# Designing a nanobody against a UPF0147 family protein

The binder covers a mostly helical surface of a UPF0147 family protein from Candidatus Naiadarchaeales, where polar side chains mingle with aliphatic and aromatic ones. The binder is a 121-residue nanobody, numbered sequentially rather than by an antibody scheme.

Target: MAAKIKVNLINPKVNEIINSLSELIYDQNATQIIRNGALKITNALSNGNGSIEKRKNIALQVLEEMVSDNNLDMRTRTILFSTITLVESLSAE

Starting nanobody: QVQLVESGGGSVQAGGSLRLSCAASGYTYSIYSMAWFRQAPGKGDERVAVIIIPSDVTNYADSVKGRFTISQDNAKNTVYLQMNSLKPEDTALYYCASLARDDDGVIRLNWGQGTQVTVSS

Here is the predicted structure of the unmutated complex.
């Protein structure tokens, strides 16, 4: 029993995080640093090896680096903080 | 690697309609989302519409809500932008982007080259 295509098997919480990050990835004003950071988090949560806790910690580290940019507009900063909350809520269940 | 090719641009009078297509090509891969952007003369890039492919959820810029519709044909790995009630302000280079899993397993943002839309008054 094999699926022809492995369609997005991301759990609902990870999918919610990726949807939030899509706001940054497709933001016309986003810097390359913000887009690359959002892609890095997406890959860590979707493609990464290791436990969910390890991948969560990678995502949080990248998020912390992104929020340290003093040139963020308020919309981007708000999305990043809400994304941190979502990532922190991920459980190792 | 995913490649995006836009088509359907052209010239039209105000009040008219155009339908743009953005076709993804390459090996079979997971596409998470696709988007349309535009760049008008003297303006920065504007995100026009986004579609989340698995869920068919759409999002639009306020400037185009009610006039433009993004849709998908999963069998062809293609999204469309139906543009109705066009205004001279819609004149721009329209290009698409995708967030997709490449054949090496990495999720990447890919960009198309664009198709010109010109709306005369």
């Amino acid at each position: 029993m094999a699926a022809k295509i492995k369609v997005n098997l991301i759990n609902p919480k990870v999918n919610e995080i990726i949807n939030s990050l899509s706001e940054l990835i497709y933001d016309q004003n986003a810097t390359q640093i913000i887009r690359n950071g959002a892609l890095k988090i997406t890959n860590a949560l979707s493609n990464g090896n290791g436990s969910i806790e390890k991948r969560k910690n990678i995502a949080l580290q990248v998020l912390e680096e992104m929020v340290s940019d003093n040139n963020l507009d308020m919309r981007t900063r708000t999305i990043l903080f809400s994304t941190i909350t979502l990532v922190e809520s991920l459980s190792a269940e | 690697q995913v490649q995006l090719v836009e088509s359907g641009g052209g010239s039209v009078q105000a009040g008219g309609s155009l339908r743009l297509s953005c076709a993804a090509s390459g090996y079979t891969y997971s596409i998470y989302s696709m988007a349309w952007f535009r760049q008008a003369p003297g303006k920065g890039d504007e995100r026009v519409a986004v579609i989340i492919i698995p869920s068919d959820v759409t999002n639009y810029a306020d400037s185009v809500k009610g006039r433009f519709t993004i849709s998908q044909d999963n069998a062809k790995n293609t999204v469309y932008l139906q543009m109705n009630s066009l205004k001279p302000e819609d004149t721009a280079l329209y290009y698409c982007a995708s967030l997709a899993r490449d054949d090496d397993g990495v999720i990447r943002l890919n960009w198309g080259q664009g198709t010109q839309v010109t709306v005369s008054s």

All structures and binding outcomes here are predictions from modeling, not measurements. Every swap is in the binder, and each variant is compared with the working design, the best so far.

## CDR3 and its neighbors

What comes of swapping Pro54 to Tyr in CDR2 and Leu99 to Ile in CDR3? The variant ranks higher and becomes the working design. Tyr54 grazes target Val7, Leu9 and Asn15, where proline had no lasting contact. Ile99 keeps leucine's contact with target Ile25 and backbone hydrogen bond to Tyr26, and also nestles against Ser22 and Tyr26. Either swap could be responsible.

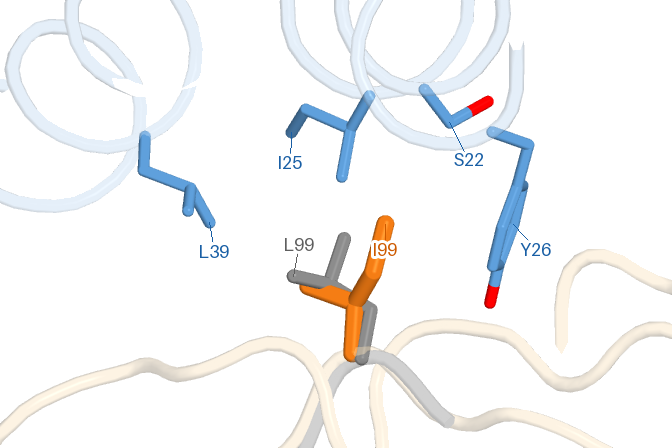
Leu99 to Ile beside target Ser22, Ile25, Tyr26 and Leu39, with the old side chain gray, the new one orange and target residues blue. Throughout, dashed lines are the polar contacts of just the one model drawn; the description keeps to bonds found in a majority of the models.

How does Arg108 to Phe, in CDR3, fare? It ranks far lower. Arginine only brushes target Leu39, while phenylalanine finds no stable partner and the binder docks differently. So small a lost contact does not explain the drop.

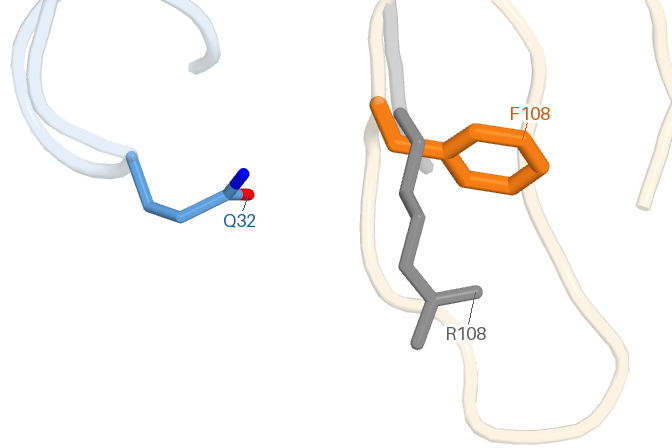
Arg108 to Phe near target Gln32, with the old binder laid onto the new pose.

What does Ile99 to Ala do? Predicted binding is weaker. Alanine's methyl group scarcely reaches target Ile25 and Tyr26, probably leaving a gap. The binder moves, and its Arg101 and Ile107 lose hydrogen bonds to target Asn47 and Asn43, respectively.

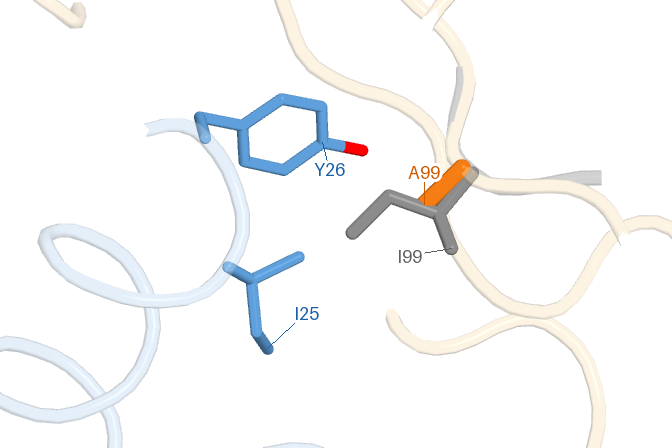
Ile99 to Ala beside target Ile25 and Tyr26, with the old binder laid onto the new pose.

## CDR1 and the nearby loops

What follows from Tyr29 to Gly in CDR1? This variant ranks higher and is carried forward. Tyrosine only skims target Lys4, and glycine has no regular contact, though binder Ile107 now rests against target Asn47. Glycine's flexibility may help the loop settle, but the contacts leave the cause unclear.

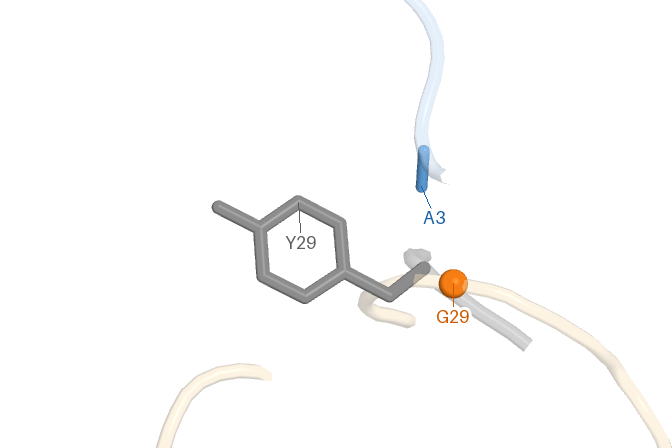
Tyr29 to Gly near target Ala3.

What about changing Ile99 to Leu? The variant is predicted to bind more weakly. Leucine retains target Ile25 and the backbone hydrogen bond, but its side chain lets go of Ser22 and Tyr26, even as binder Arg47 gains contact with Tyr26. The two residues are isomers, so isoleucine's branch close to the backbone seems the better shape.

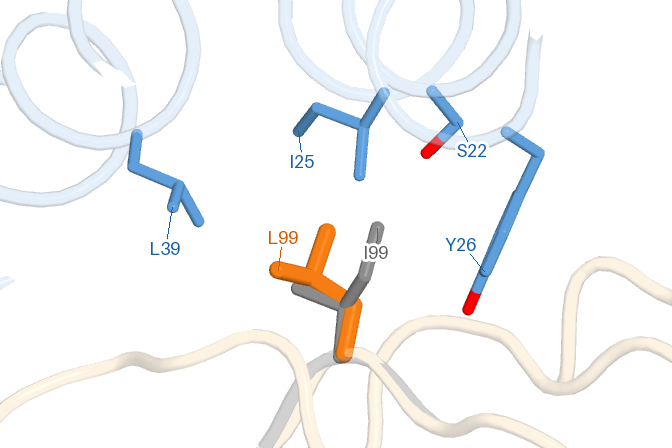
Ile99 to Leu beside target Ser22, Ile25, Tyr26 and Leu39.

How do Tyr32 to Leu in CDR1 and Ile52 to Val in CDR2 perform together? The ranking is essentially unchanged, so the working design stays. Position 32 trades target Val7 for Ile18, position 52 stays against target Asn19, and binder Tyr54 gains a hydrogen bond to Asn19. Gains and losses may simply cancel.

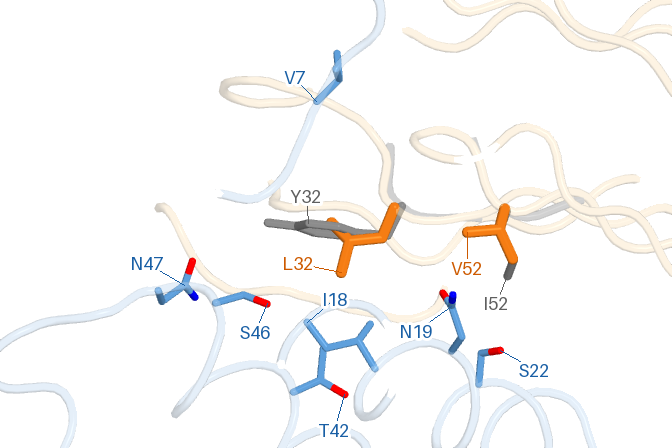
Tyr32 to Leu and Ile52 to Val among target Val7, Ile18, Asn19 and Ser46.

What is the effect of Ile99 to Phe? It ranks lower. The ring reaches target Leu39 and Thr42 and keeps Ser22 and Ile25, but no longer lies against Tyr26. Binder Ser33 gains a hydrogen bond to target Ser22, while binder Gly105 and Ile107 lose their backbone bonds to target Asn47 and Asn43. The extra bulk may be displacing the rest of CDR3.

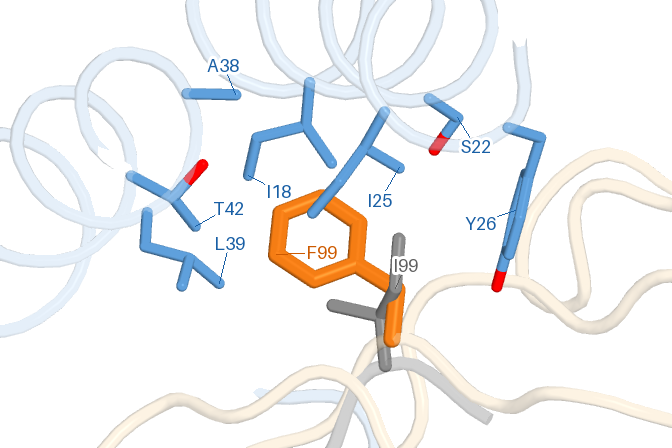
Ile99 to Phe among target Ser22, Ile25, Tyr26, Leu39 and Thr42.

## Across all three loops

What happens with Tyr32 to Asn, Tyr54 to Met and Arg101 to Phe, one swap per loop? The variant ranks far lower, and no reliable complex emerges. In the working design, Tyr32 touches target Val7, Tyr54 covers Val7, Asn8 and Asn15, and Arg101 hydrogen-bonds to target Asn47. Phenylalanine's side chain cannot make that bond, but no single swap can be blamed.

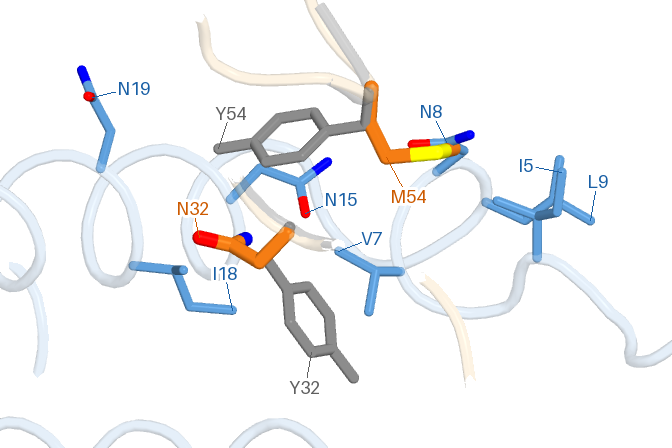
Tyr54 to Met and Tyr32 to Asn near target Val7, Asn8 and Asn15, with the variant laid onto the earlier pose.

And Ser30 to Asp, Ser33 to Tyr and Leu109 to Arg? Predicted binding is far weaker, with the binder's placement uncertain. Ser30 lightly touches target Val7, Ser33 hydrogen-bonds to target Tyr26, and Leu109 lies against Ile25 and Tyr26. Putting a charge on that nonpolar patch could be costly, as could crowding it, but the swaps are not separated.

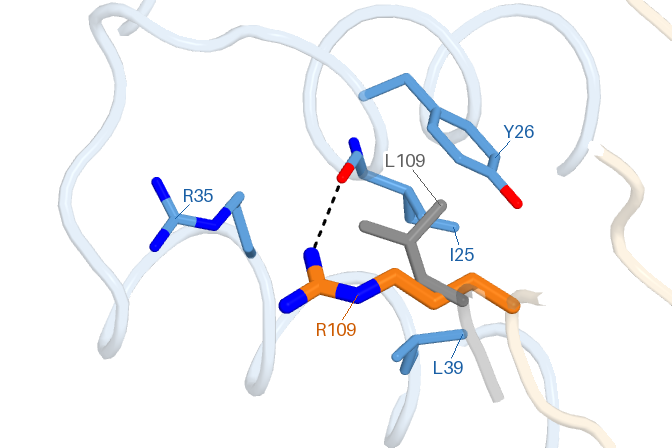
Leu109 to Arg near target Ile25, Tyr26, Arg35 and Leu39.

What if Tyr32 to Leu and Ile52 to Val are joined by Ile107 to Val in CDR3? The trio ranks higher and becomes the working design. Val107 holds target Thr42 and Asn43, giving up Asn47 and the backbone bond to Asn43. Binder Arg101 switches its hydrogen bond from target Asn47 to the backbone of Asn43. Leu32 now meets target Leu9 and Ser46, Val52 stays on target Asn19, and binder Met34 replaces Ile99 in backbone bonding to target Tyr26. Since the pair alone was neutral, Val107 makes the difference in this setting, perhaps by leaving room for the loops to reseat.

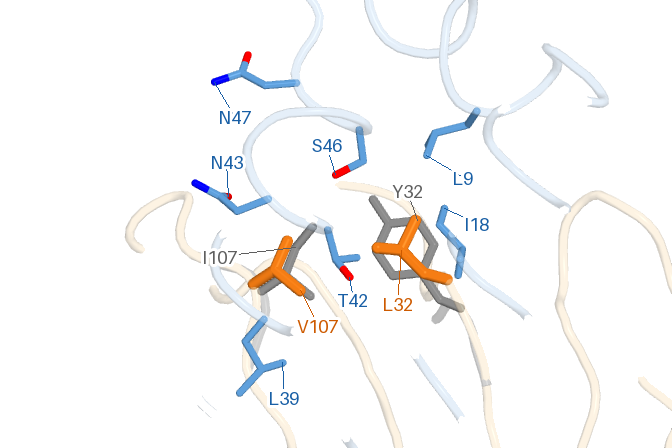
Ile107 to Val and Tyr32 to Leu near target Leu9, Thr42, Asn43 and Ser46.

Where do Ala35 to Ile in CDR1 and Gly105 to Tyr in CDR3 lead? To a far lower rank, without a dependable docking arrangement. Ala35 sits against target Tyr26, and Gly105 just reaches target Asn43. Both swaps add bulk, so either may cause crowding, and losing glycine could also strain the loop.

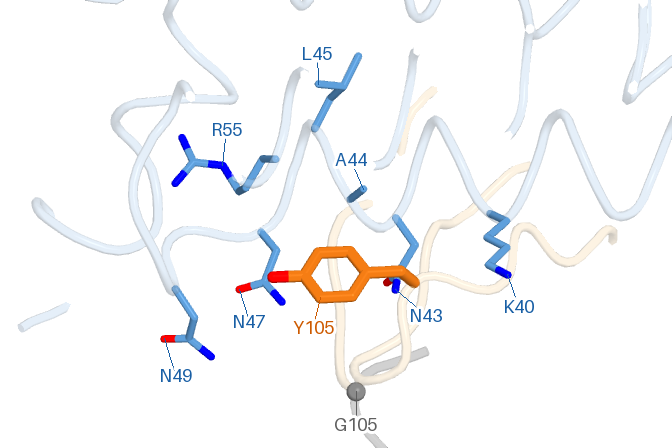
Gly105 to Tyr near target Lys40, Asn43 and Asn47, with the variant laid onto the earlier pose.

How does Ser55 to Asp in CDR2 do alongside Val107 to Ile? This variant is predicted to bind more weakly. Serine rests on target Asn15, whereas aspartate only grazes Asn19. Ile107 recovers its backbone bond to target Asn43, but the binder slides, Leu32 leaves target Ser46, and Arg101 returns to target Asn47. This fits a preference for valine, though the new charge may contribute.

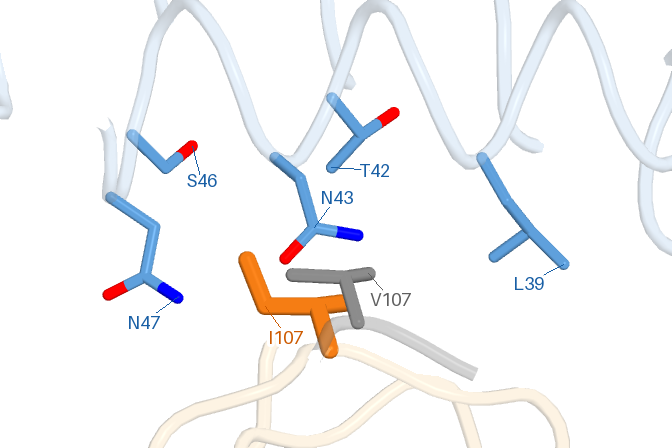
Val107 to Ile beside target Leu39, Thr42, Asn43, Ser46 and Asn47.

## Around target Ser22 and Tyr26

What does Ser33 to His in CDR1 bring? The variant is predicted to bind more tightly and takes over as the working design. Serine engages only target Tyr26. Histidine lies against Ile18, Asn19, Ser22 and Tyr26 and hydrogen-bonds to the last three. Its compact ring can both donate and accept hydrogen bonds, which likely suits this partly polar surface and outweighs the lost backbone bond from binder Met34.

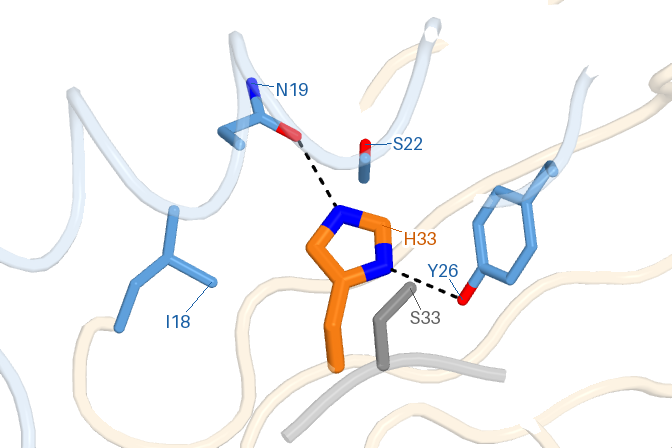
Ser33 to His among target Ile18, Asn19, Ser22 and Tyr26.

What results from Ile99 to Thr? It ranks far lower. Threonine hydrogen-bonds to target Tyr26 but loses isoleucine's snug fit against Ser22, Ile25 and Tyr26. The binder repositions, and the hydrogen bonds that His33 made give way to ones involving backbone atoms. Threonine branches like isoleucine, so branching apparently needs nonpolar bulk as well.

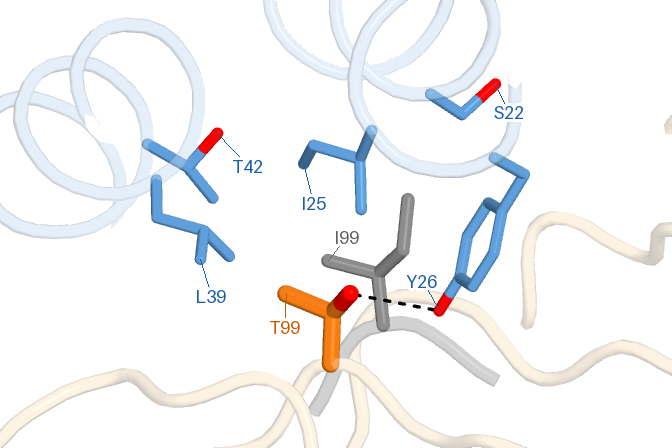
Ile99 to Thr near target Ser22, Ile25 and Tyr26.

How does Ile99 to Leu fare in the present working design? Predicted binding is far weaker, a steeper fall than before. No trustworthy complex is modeled, so new contacts cannot be read. The interface may now depend more heavily on isoleucine's fit against target Ser22, Ile25 and Tyr26.

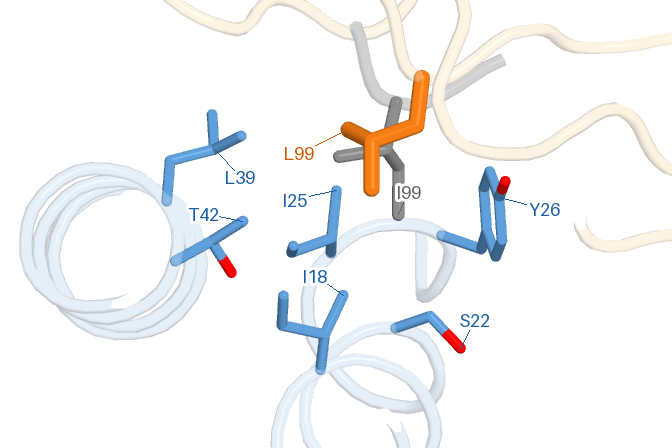
Ile99 to Leu among target Ser22, Ile25, Tyr26 and Leu39.

What about Ala97 to Tyr, at the start of CDR3? The variant ranks far lower, and its position on the target is unresolved. Alanine sits directly against target Tyr26, where there is probably no room for another ring.

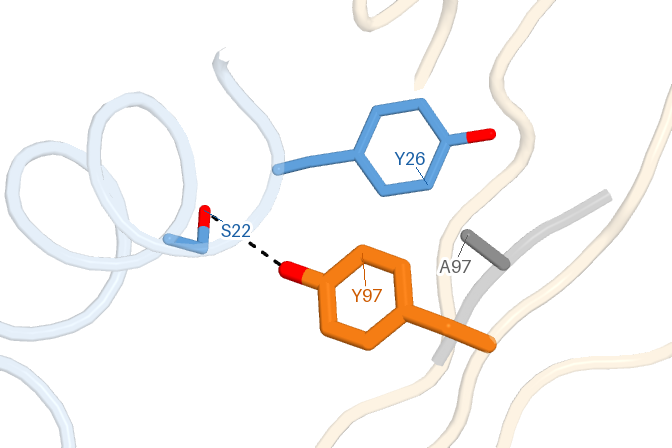
Ala97 to Tyr beside target Ser22 and Tyr26.

## The whole interface

The best design is the His33 variant, which also carries Gly29, Leu32, Val52, Tyr54, Ile99 and Val107. It ranks far higher than the start, and its interface is predicted with confidence.

Final nanobody: QVQLVESGGGSVQAGGSLRLSCAASGYTGSILHMAWFRQAPGKGDERVAVIVIYSDVTNYADSVKGRFTISQDNAKNTVYLQMNSLKPEDTALYYCASIARDDDGVVRLNWGQGTQVTVSS

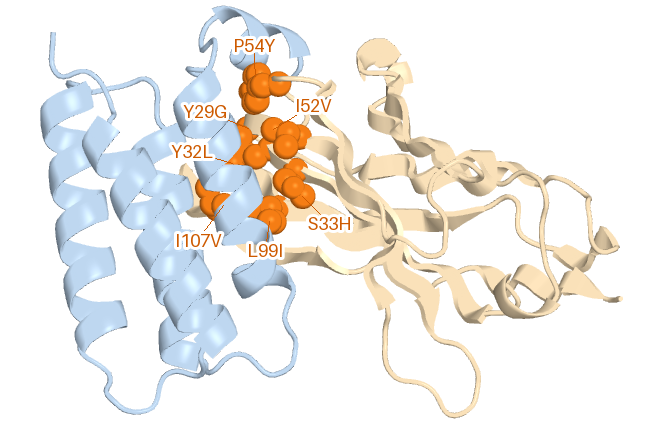
The final complex, with the target pale blue, the binder pale orange and side chains that differ from the start as orange spheres.

The predictions favor a close-fitting cradle for target Tyr26, formed by binder His33, Ala35, Phe37, Ala97, Ile99 and Leu109. Position 99 does best with isoleucine, which also covers target Ser22 and Ile25, while position 33 benefits from histidine's hydrogen bonds to target Asn19, Ser22 and Tyr26. On one flank, the modeled interface favors a compact Val107 against target Thr42 and Asn43, with binder Arg101 hydrogen-bonding to target Asn43 and Ser46. On the other, small Val52 and Ser55 meet target Asn15.

The predictions argue against Ala, Leu, Phe or Thr at binder position 99, and against aromatic rings at 97 and 108. Added bulk at 35 or 105, added charge at 30, 55 or 109, and loss of Arg101 are also suspect, though each was tried only in combination.